# Side chains at the interface of a minibinder and an SRPBCC family protein

The target was an SRPBCC family protein with the sequence: MGKITITETIDAPVDAVFAYVDDYRNTTKYMKDLVKWKPTTNVTHGKGAQFESGMKAGPSTLTSTVDITTWTENRTIGWKSIAGFKQTGKWSFKALGGETEATFDMEYEFGGGIAGRMLGRAAEPIVRSNLQQSVRNLKTQTEKLKGKSGAKAPAKKTASRSRS

The starting minibinder had the sequence: GVLLFEDEEGAKIFLYFMVEIIRNEDDGEEFIEDVEDEIEDTDDEEDLEILKEILSIAKEIKKIIHNN

Backbone model:
């Protein structure tokens, strides 16, 4: 079994970072080698949302069905696999003034008993490198979007009525 | 051998990661040594057979990749 924890400081507000991660359409944009992340139902976020996951591993794809088990707005998104490749994970977010401390925790297990445990330990640097790049991509994406949106609040709906 | 997983997709993924570990010569040697050490420390017969099979596969991959 492998255990990996990665922490980054993101120059963006916690609500912006959390919202980006919470939107399933973004996950393939930052998770390295993730080629599939699709809801299995019309519930697309929050506790009980479920996703089909596919991570490229050379000529093969590492597949899972993932259930969101923990969800607390602006603080935590946790999941576990319920089919396929065995994994559990958690995003944690902490506001640091106008910045966010984002932490990604993952546990994973190869099958095969003792062989899978030994392989999982030996593979840790490869998996860690992949996840480190993924969290850095998240940092880049969320910081880029902060620059584009400026510092303004979302437009109110009444603004759309002034077209005449 | 690798049929220990009884799942072709799991076996392919296991093999992929073993190849990636062994591709780095120092990491591959460390993995082989760790398996050899575990073989010496393991008295469960099923675990021992699994470890010996993995060792055999790892050495073959090393030979193929590094011409040893």
């Amino acid at each position: 079994m492998g255990k990996i924890t990665i922490t980054e400081t993101i120059d963006a507000p916690v609500d912006a970072v959390f919202a980006y991660v919470d939107d399933y359409r973004n996950t393939t944009k930052y998770m390295k080698d993730l080629v599939k992340w699709k809801p299995t139902t019309n519930v697309t976020h929050g506790k009980g949302a479920q996703f089909e996951s596919g991570m490229k591993a050379g000529p093969s794809t590492l597949t899972s069905t993932v259930d969101i088990t923990t969800w607390t707005e602006n603080r935590t998104i946790g999941w576990k696999s319920i089919a396929g490749f065995k994994q559990t994970g958690k995003w944690s977010f902490k506001a640091l003034g106008g910045e966010t401390e984002a932490t990604f925790d993952m546990e994973y297990e190869f099958g095969g008993g003792i062989a899978g445990r030994m392989l999982g330990r030996a593979a840790e640097p490869i998996v860690r490198s992949n996840l480190q790049q993924s969290v850095r991509n998240l940092k880049t994406q969320t910081e880029k979007l902060k620059g584009k949106s400026g510092a303004k609040a979302p437009a109110k709906k009444t603004a759309s009525r002034s077209r005449s | 051998g690798v049929l220990l997983f009884e799942d072709e997709e799991g076996a392919k993924i296991f093999l992929y990661f073993m190849v990636e570990i062994i591709r780095n010569e120092d990491d591959g040697e460390e993995f082989i040594e760790d398996v050899e050490d575990e073989i010496e420390d393991t008295d469960d017969e099923e675990d021992l057979e699994i470890l010996k099979e993995i060792l055999s596969i790892a050495k073959e991959i090393k030979k193929i990749i590094h011409n040893n």

All structures and outcomes described here were predicted by a model, and none was measured in an experiment.

## The first helix and the N-terminal loop

The first variant combined E9D and F17I in the binder's first helix, and was expected to leave affinity about the same. Isoleucine lay against target F110 and L119, as phenylalanine had. The shorter acid at position 9 exchanged a slight touch on target T61 for contact with S60. In this setting a smaller hydrophobic side chain seemed adequate at position 17. The starting sequence remained the working design.

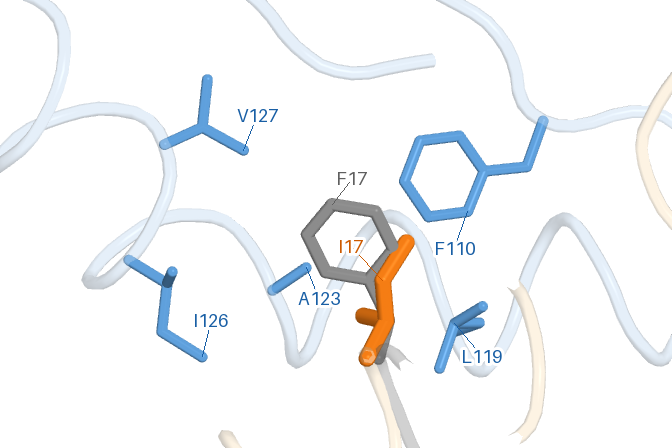
F17I beside target F110, L119, A123, I126 and V127, with the old side chain in gray, the new one in orange and target residues in blue. These views use one predicted model apiece and draw its polar contacts as dashes; only those that persist from model to model count as bonds in the text.

The single edit L4Y, in the binder's N-terminal loop, was expected to enhance affinity. Leucine had made no steady contact, whereas tyrosine reached target A115. The binder also shifted, bringing its F14 against target M118 and its F17 against target A57, while giving up some contacts elsewhere. The benefit may have come from the larger ring, the new seating or both. This variant became the working design.

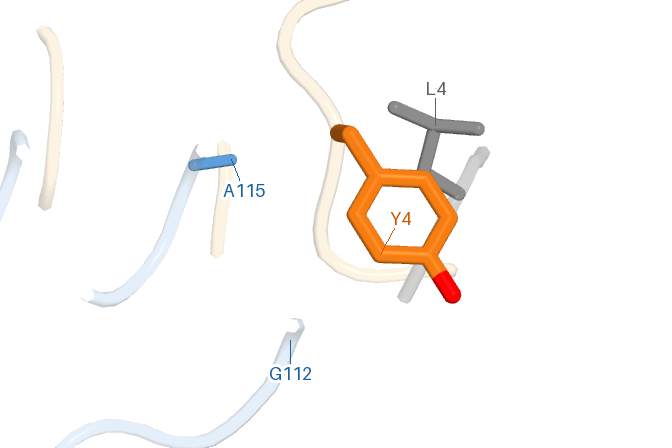
L4Y with target G112 and A115.

Together, F14M and F17R in the first helix and D47N in the third were predicted to destabilize the complex greatly. Binder F17 had covered a hydrophobic patch formed by target A57, F110, L119, A122, A123, I126 and V127; in the shifted pose, arginine kept only F110. Methionine lost target M118, while asparagine preserved the contact with target I114. A charge on that nonpolar patch was the likeliest cause, although it was not tested alone. The edits were dropped.

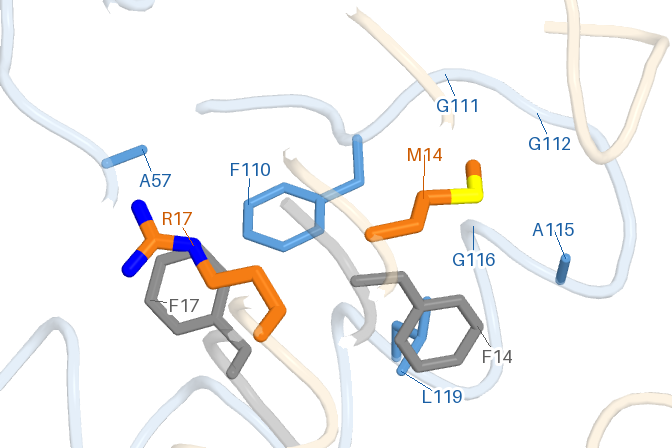
F17R and F14M, with target residues including A57, F110, A115 and L119.

A variant with Y4M in the loop and D27L and E38N in the second helix was expected to be a weaker binder. Binder E38 had formed a salt bridge with target R117 and rested on I114 and M118, but the shorter, neutral asparagine retained only M118. As the pose moved, methionine merely grazed target G112, in place of tyrosine's contact with A115. Leucine gained packing on target P125 and I126, apparently too little to compensate, and the working design was unchanged.

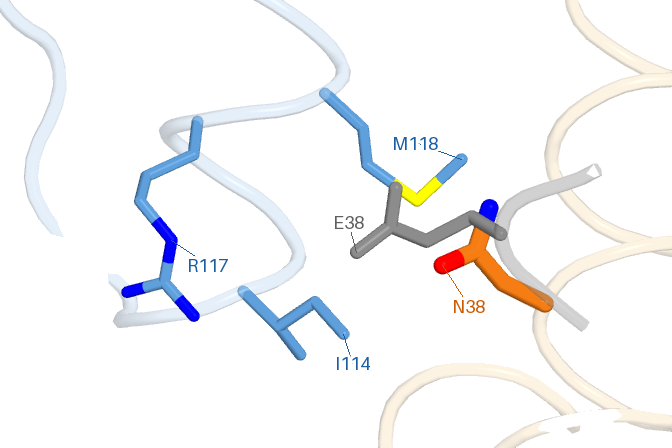
E38N near target I114, R117 and M118.

## Around the target's helical surface

The second-helix pair F31Y and D34W was expected to reduce affinity. Tyrosine kept the old ring's contacts with target M118, R121 and A122 and added a hydrogen bond to the M118 backbone. Tryptophan covered target M118 and R121, where aspartate had only brushed R121. Elsewhere, however, binder F14 lost target A115 and binder E38 lost target I114. The added bulk may have disturbed the surrounding fit, and the pair was set aside.

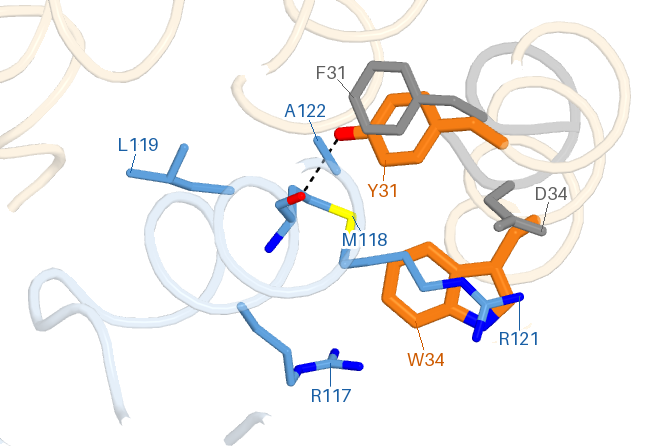
F31Y and D34W with target R117, M118, L119, R121 and A122.

Combining Y16L and E20F in the first helix gave what was expected to be a much weaker binder. Tyrosine had lain on target A57 and G58, while leucine met A57 and L62. Phenylalanine contacted target I126, as glutamate already had. The binder shifted, separating its F14 from target M118 and its F17 from target A57. A flat ring against glycine may have helped set the pose, but the two effects could not be separated. Neither edit was kept.

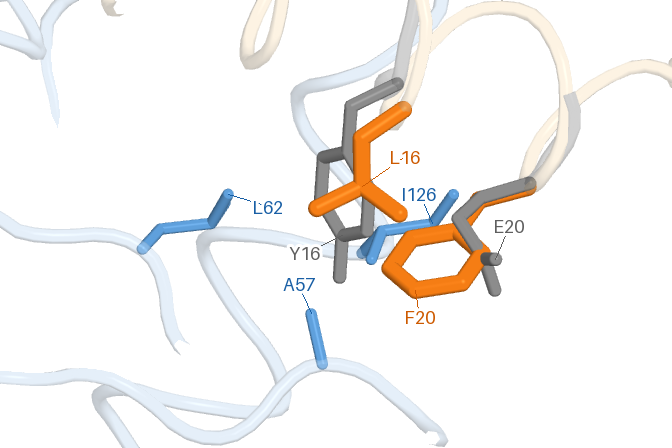
Y16L and E20F with target A57, L62 and I126, the old binder laid onto the new pose.

F31Y returned alongside the loop edit V2D, and this pairing was predicted to stabilize the complex. The tyrosine again bonded to the backbone of target M118 while preserving the ring's packing. Aspartate lightly touched target G111, where valine had had no steady partner. The hydrogen bond was a plausible source of the gain, although V2D may have contributed, and the comparison cast suspicion on D34W in the earlier pair. Both V2D and F31Y entered the working design.

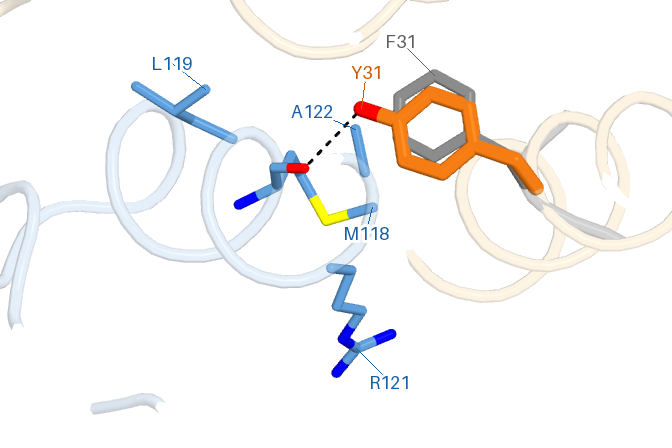
F31Y beside target M118, L119, R121 and A122.

L3N in the loop, I21V in the first helix and D34A in the second were together expected to enhance affinity. Valine kept isoleucine's contacts with target A122 and P125 and added I126. Binder position 3 still had no steady contact, position 34 only skimmed target R121, and binder E38 lost its salt bridge to target R117 in this comparison. A closer fit of valine or alanine's preference for helices might explain the gain, but the contacts did not settle it. All three edits were carried forward.

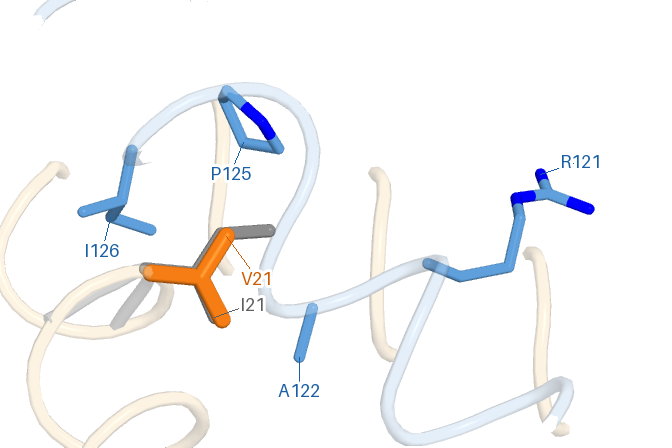
I21V with target R121, A122, P125 and I126.

## The hydrophobic centre and the third helix

A variant carrying F14Y and F17I in the first helix and D47P in the third was expected to reduce affinity sharply. Tyrosine formed a hydrogen bond to the backbone of target A115 but lost M118. Isoleucine failed to reach target A57 and I126, both of which phenylalanine covered in this design. Proline, which can strain a helix, kept only a faint touch on target I114. Any of these changes could have contributed, and none was retained.

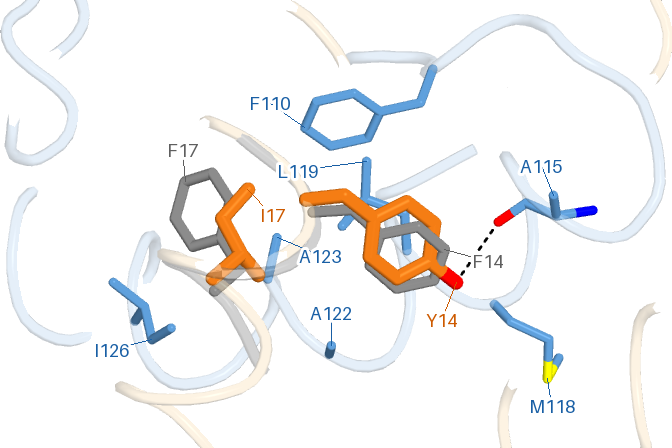
F17I and F14Y among target F110, A115, M118, L119, A122, A123 and I126.

On its own, F14Y was also predicted to destabilize the complex greatly. Again the side chain bonded to the backbone of target A115 and left M118, while binder Y4 lost its packing on target F110, G116 and L119. The site seemed too snug to accept a hydroxyl without rearrangement. Unlike the same substitution at binder position 31, this one gained its hydrogen bond at the expense of packing. The working design kept F14.

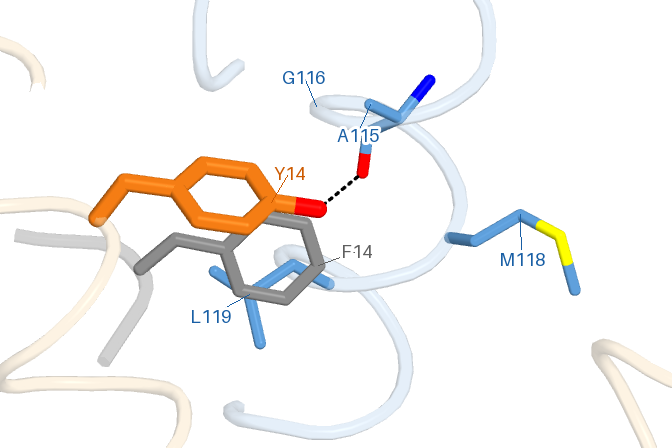
F14Y with target A115, G116, M118 and L119.

With A34M in the second helix and I54L in the third, the design was expected to be a far weaker binder. Methionine reached target M118, while position 54 moved from that residue to target A115. The pose changed, drawing binder Y4 away from target A115, G116 and L119 and onto F85. Methionine, like tryptophan before it, may have been too large for position 34, though the altered branching at position 54 could also have mattered. Both edits were discarded.

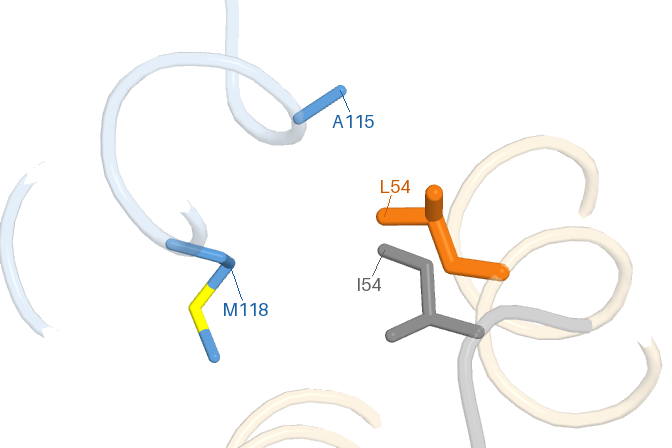
I54L near target A115 and M118.

The lone third-helix edit L51P was expected to reduce affinity severely. Proline still touched target I114 and M118, as leucine had, but binder E38 and D47 both lost I114. Proline lacks the amide hydrogen needed for regular helical bonding, so a distorted third helix was a reasonable explanation. Leucine stayed in the working design.

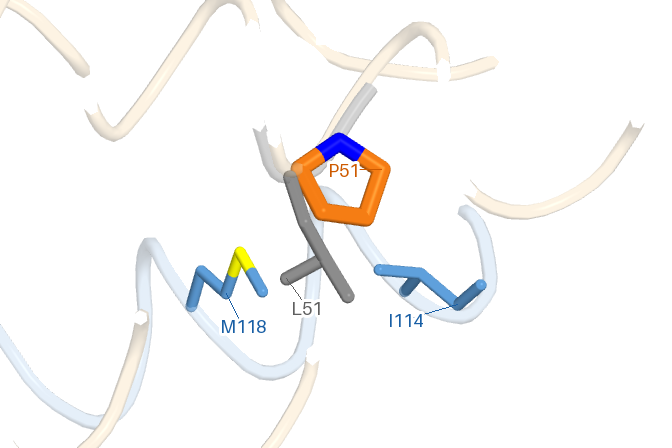
L51P with target I114 and M118.

## The first helix between the target's strand and helix

D2N in the loop and I13Q in the first helix were predicted to destabilize the complex markedly. Isoleucine had sat against target S60 and L119; glutamine instead met L62, F85 and F110. Asparagine lost the aspartate's light touches on target G112 and A115, and binder Y4 lost much of its packing. Replacing a hydrophobic partner of target L119 with a polar amide was probably costly, although that edit was not isolated. The variant was not adopted.

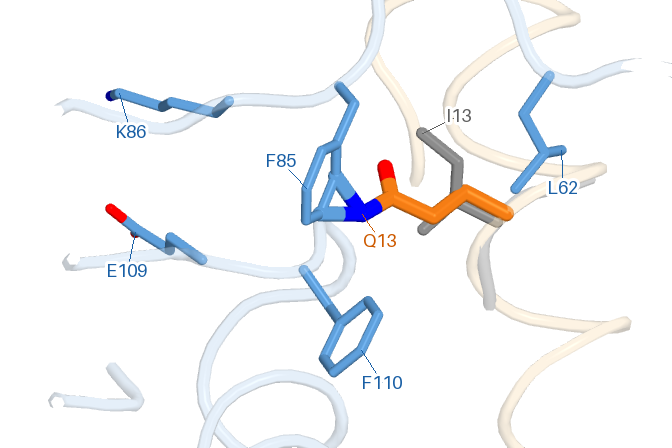
I13Q with target L62, F85, K86, E109 and F110, the old binder laid onto the new pose.

The combination of Y4F in the loop with F14L and F17L in the first helix was expected to be a much weaker binder. Without its hydroxyl, position 4 lost the hydrogen bond that it made in the working design to the backbone of target F110. Binder L14 held target L119 but not A115 or M118, and binder L17 gave up target A57, F110 and A122. Leucine apparently lacked the breadth of the rings, although the loss could not be apportioned. The working design stood.

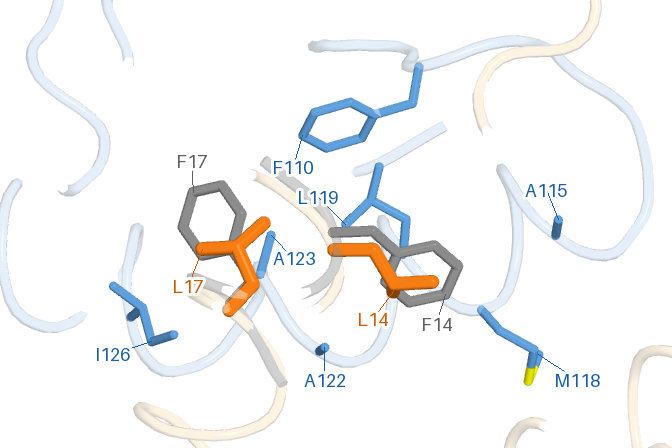
F17L and F14L among target F110, A115, M118, L119, A122, A123 and I126.

The charge reversal E9K, in the first helix, was expected to have little effect on affinity. Glutamate had formed a hydrogen bond with target S60, whereas lysine only brushed S60 and T61. That bond seemed to be worth little, as is common where water can supply another partner. E9 was retained.

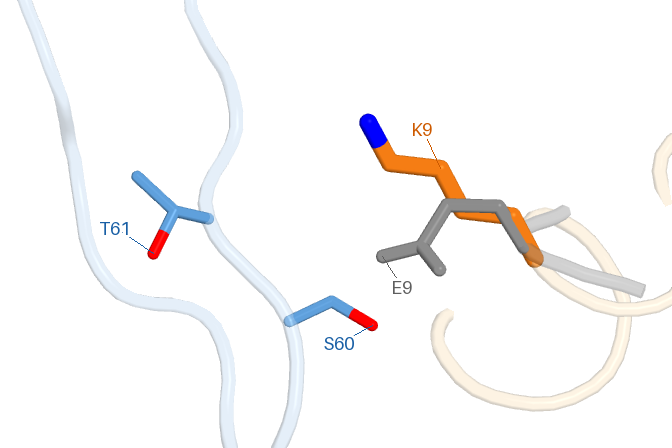
E9K beside target S60 and T61.

F17L alone was expected to reduce affinity. From the first helix, leucine still reached target L119, A123 and I126, but no longer A57, F110 or A122, and binder Y4 also lost packing. Phenylalanine probably suited this patch because it spanned its width. Isoleucine may have been tolerated in the starting design because the ring had made fewer steady contacts there. The working design kept F17.

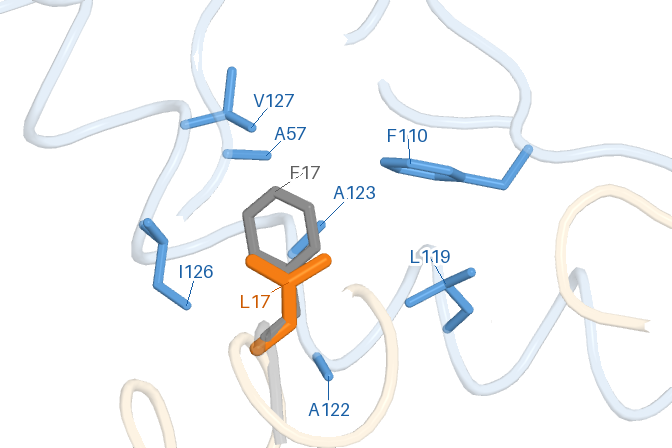
F17L with target A57, F110, L119, A122, A123, I126 and V127.

The first-helix edits E9Y and F17E were predicted to destabilize the complex strongly. Tyrosine replaced the hydrogen bond to target S60 with packing on that residue and a bond to the backbone of T61. Glutamate at position 17 kept only target L119 and A123 from the ring's broad footprint. Because position 9 had tolerated other changes, the likelier cause was an acid facing a nonpolar surface, echoing the variant with arginine there. Neither edit was carried forward.

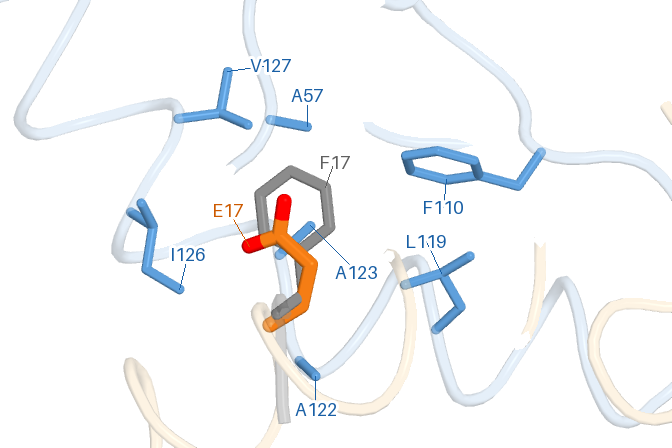
F17E with target A57, F110, L119, A122, A123, I126 and V127.

A variant with Y4V in the loop and Y16F and V21S in the first helix was expected to bind about as well as the working design. Valine kept target A115 but lost tyrosine's other contacts, including the bond to the F110 backbone. Phenylalanine preserved the packing on target A57 and G58, while serine retained only target A122. Binder E38 regained target M118, yet the contacts did not explain why the losses cost so little. The working design was left as it was.

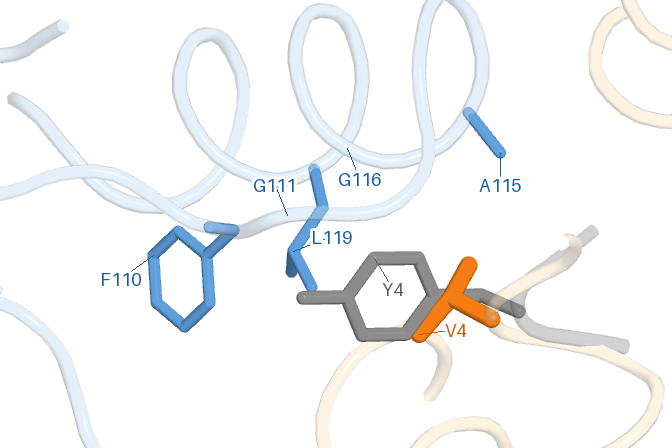
Y4V near target F110, G111, A115, G116 and L119.

## The interface as a whole

The best design carried V2D, L3N, L4Y, I21V, F31Y and D34A. It was expected to be a far stronger binder than the starting design, and its interface was modelled with confidence.

Its sequence was: GDNYFEDEEGAKIFLYFMVEVIRNEDDGEEYIEAVEDEIEDTDDEEDLEILKEILSIAKEIKKIIHNN

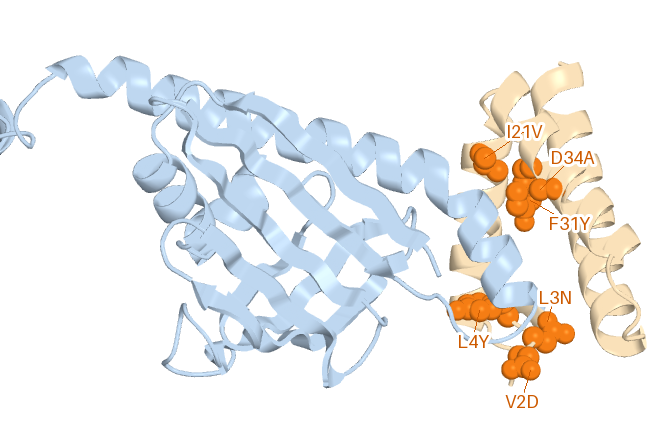
The whole final complex, with the target in pale blue, the binder in pale orange and side chains that differ from the start as orange spheres.

The predictions favored a broad hydrophobic face on the binder's first helix, centred on two phenylalanines. Binder F14 covered target A115, M118 and L119, and binder F17 spanned the patch from target A57 and F110 to I126. Around them, the better variants kept isoleucine at position 13 and an aromatic ring at position 16, over target A57 and G58. A compact valine served at position 21.

On the other helices, the favored design placed binder Y31 where it could both pack and bond to the backbone of target M118, with a small residue at position 34 and E38 near target R117. The binder's aliphatic V35, I50, L51 and I54 covered target I114, A115 and M118. In the binder's loop, tyrosine was preferred to leucine at position 4, although valine was tolerated alongside other edits. Position 9 accepted either charge.

The predictions disfavored a hydroxyl on the ring at position 14, leucine at position 17 and proline at position 51. Less directly, combined edits argued against a charge at position 17, a polar residue at position 13 and bulk at position 34. Added hydrogen bonds accompanied a predicted gain only where the central hydrophobic packing was preserved.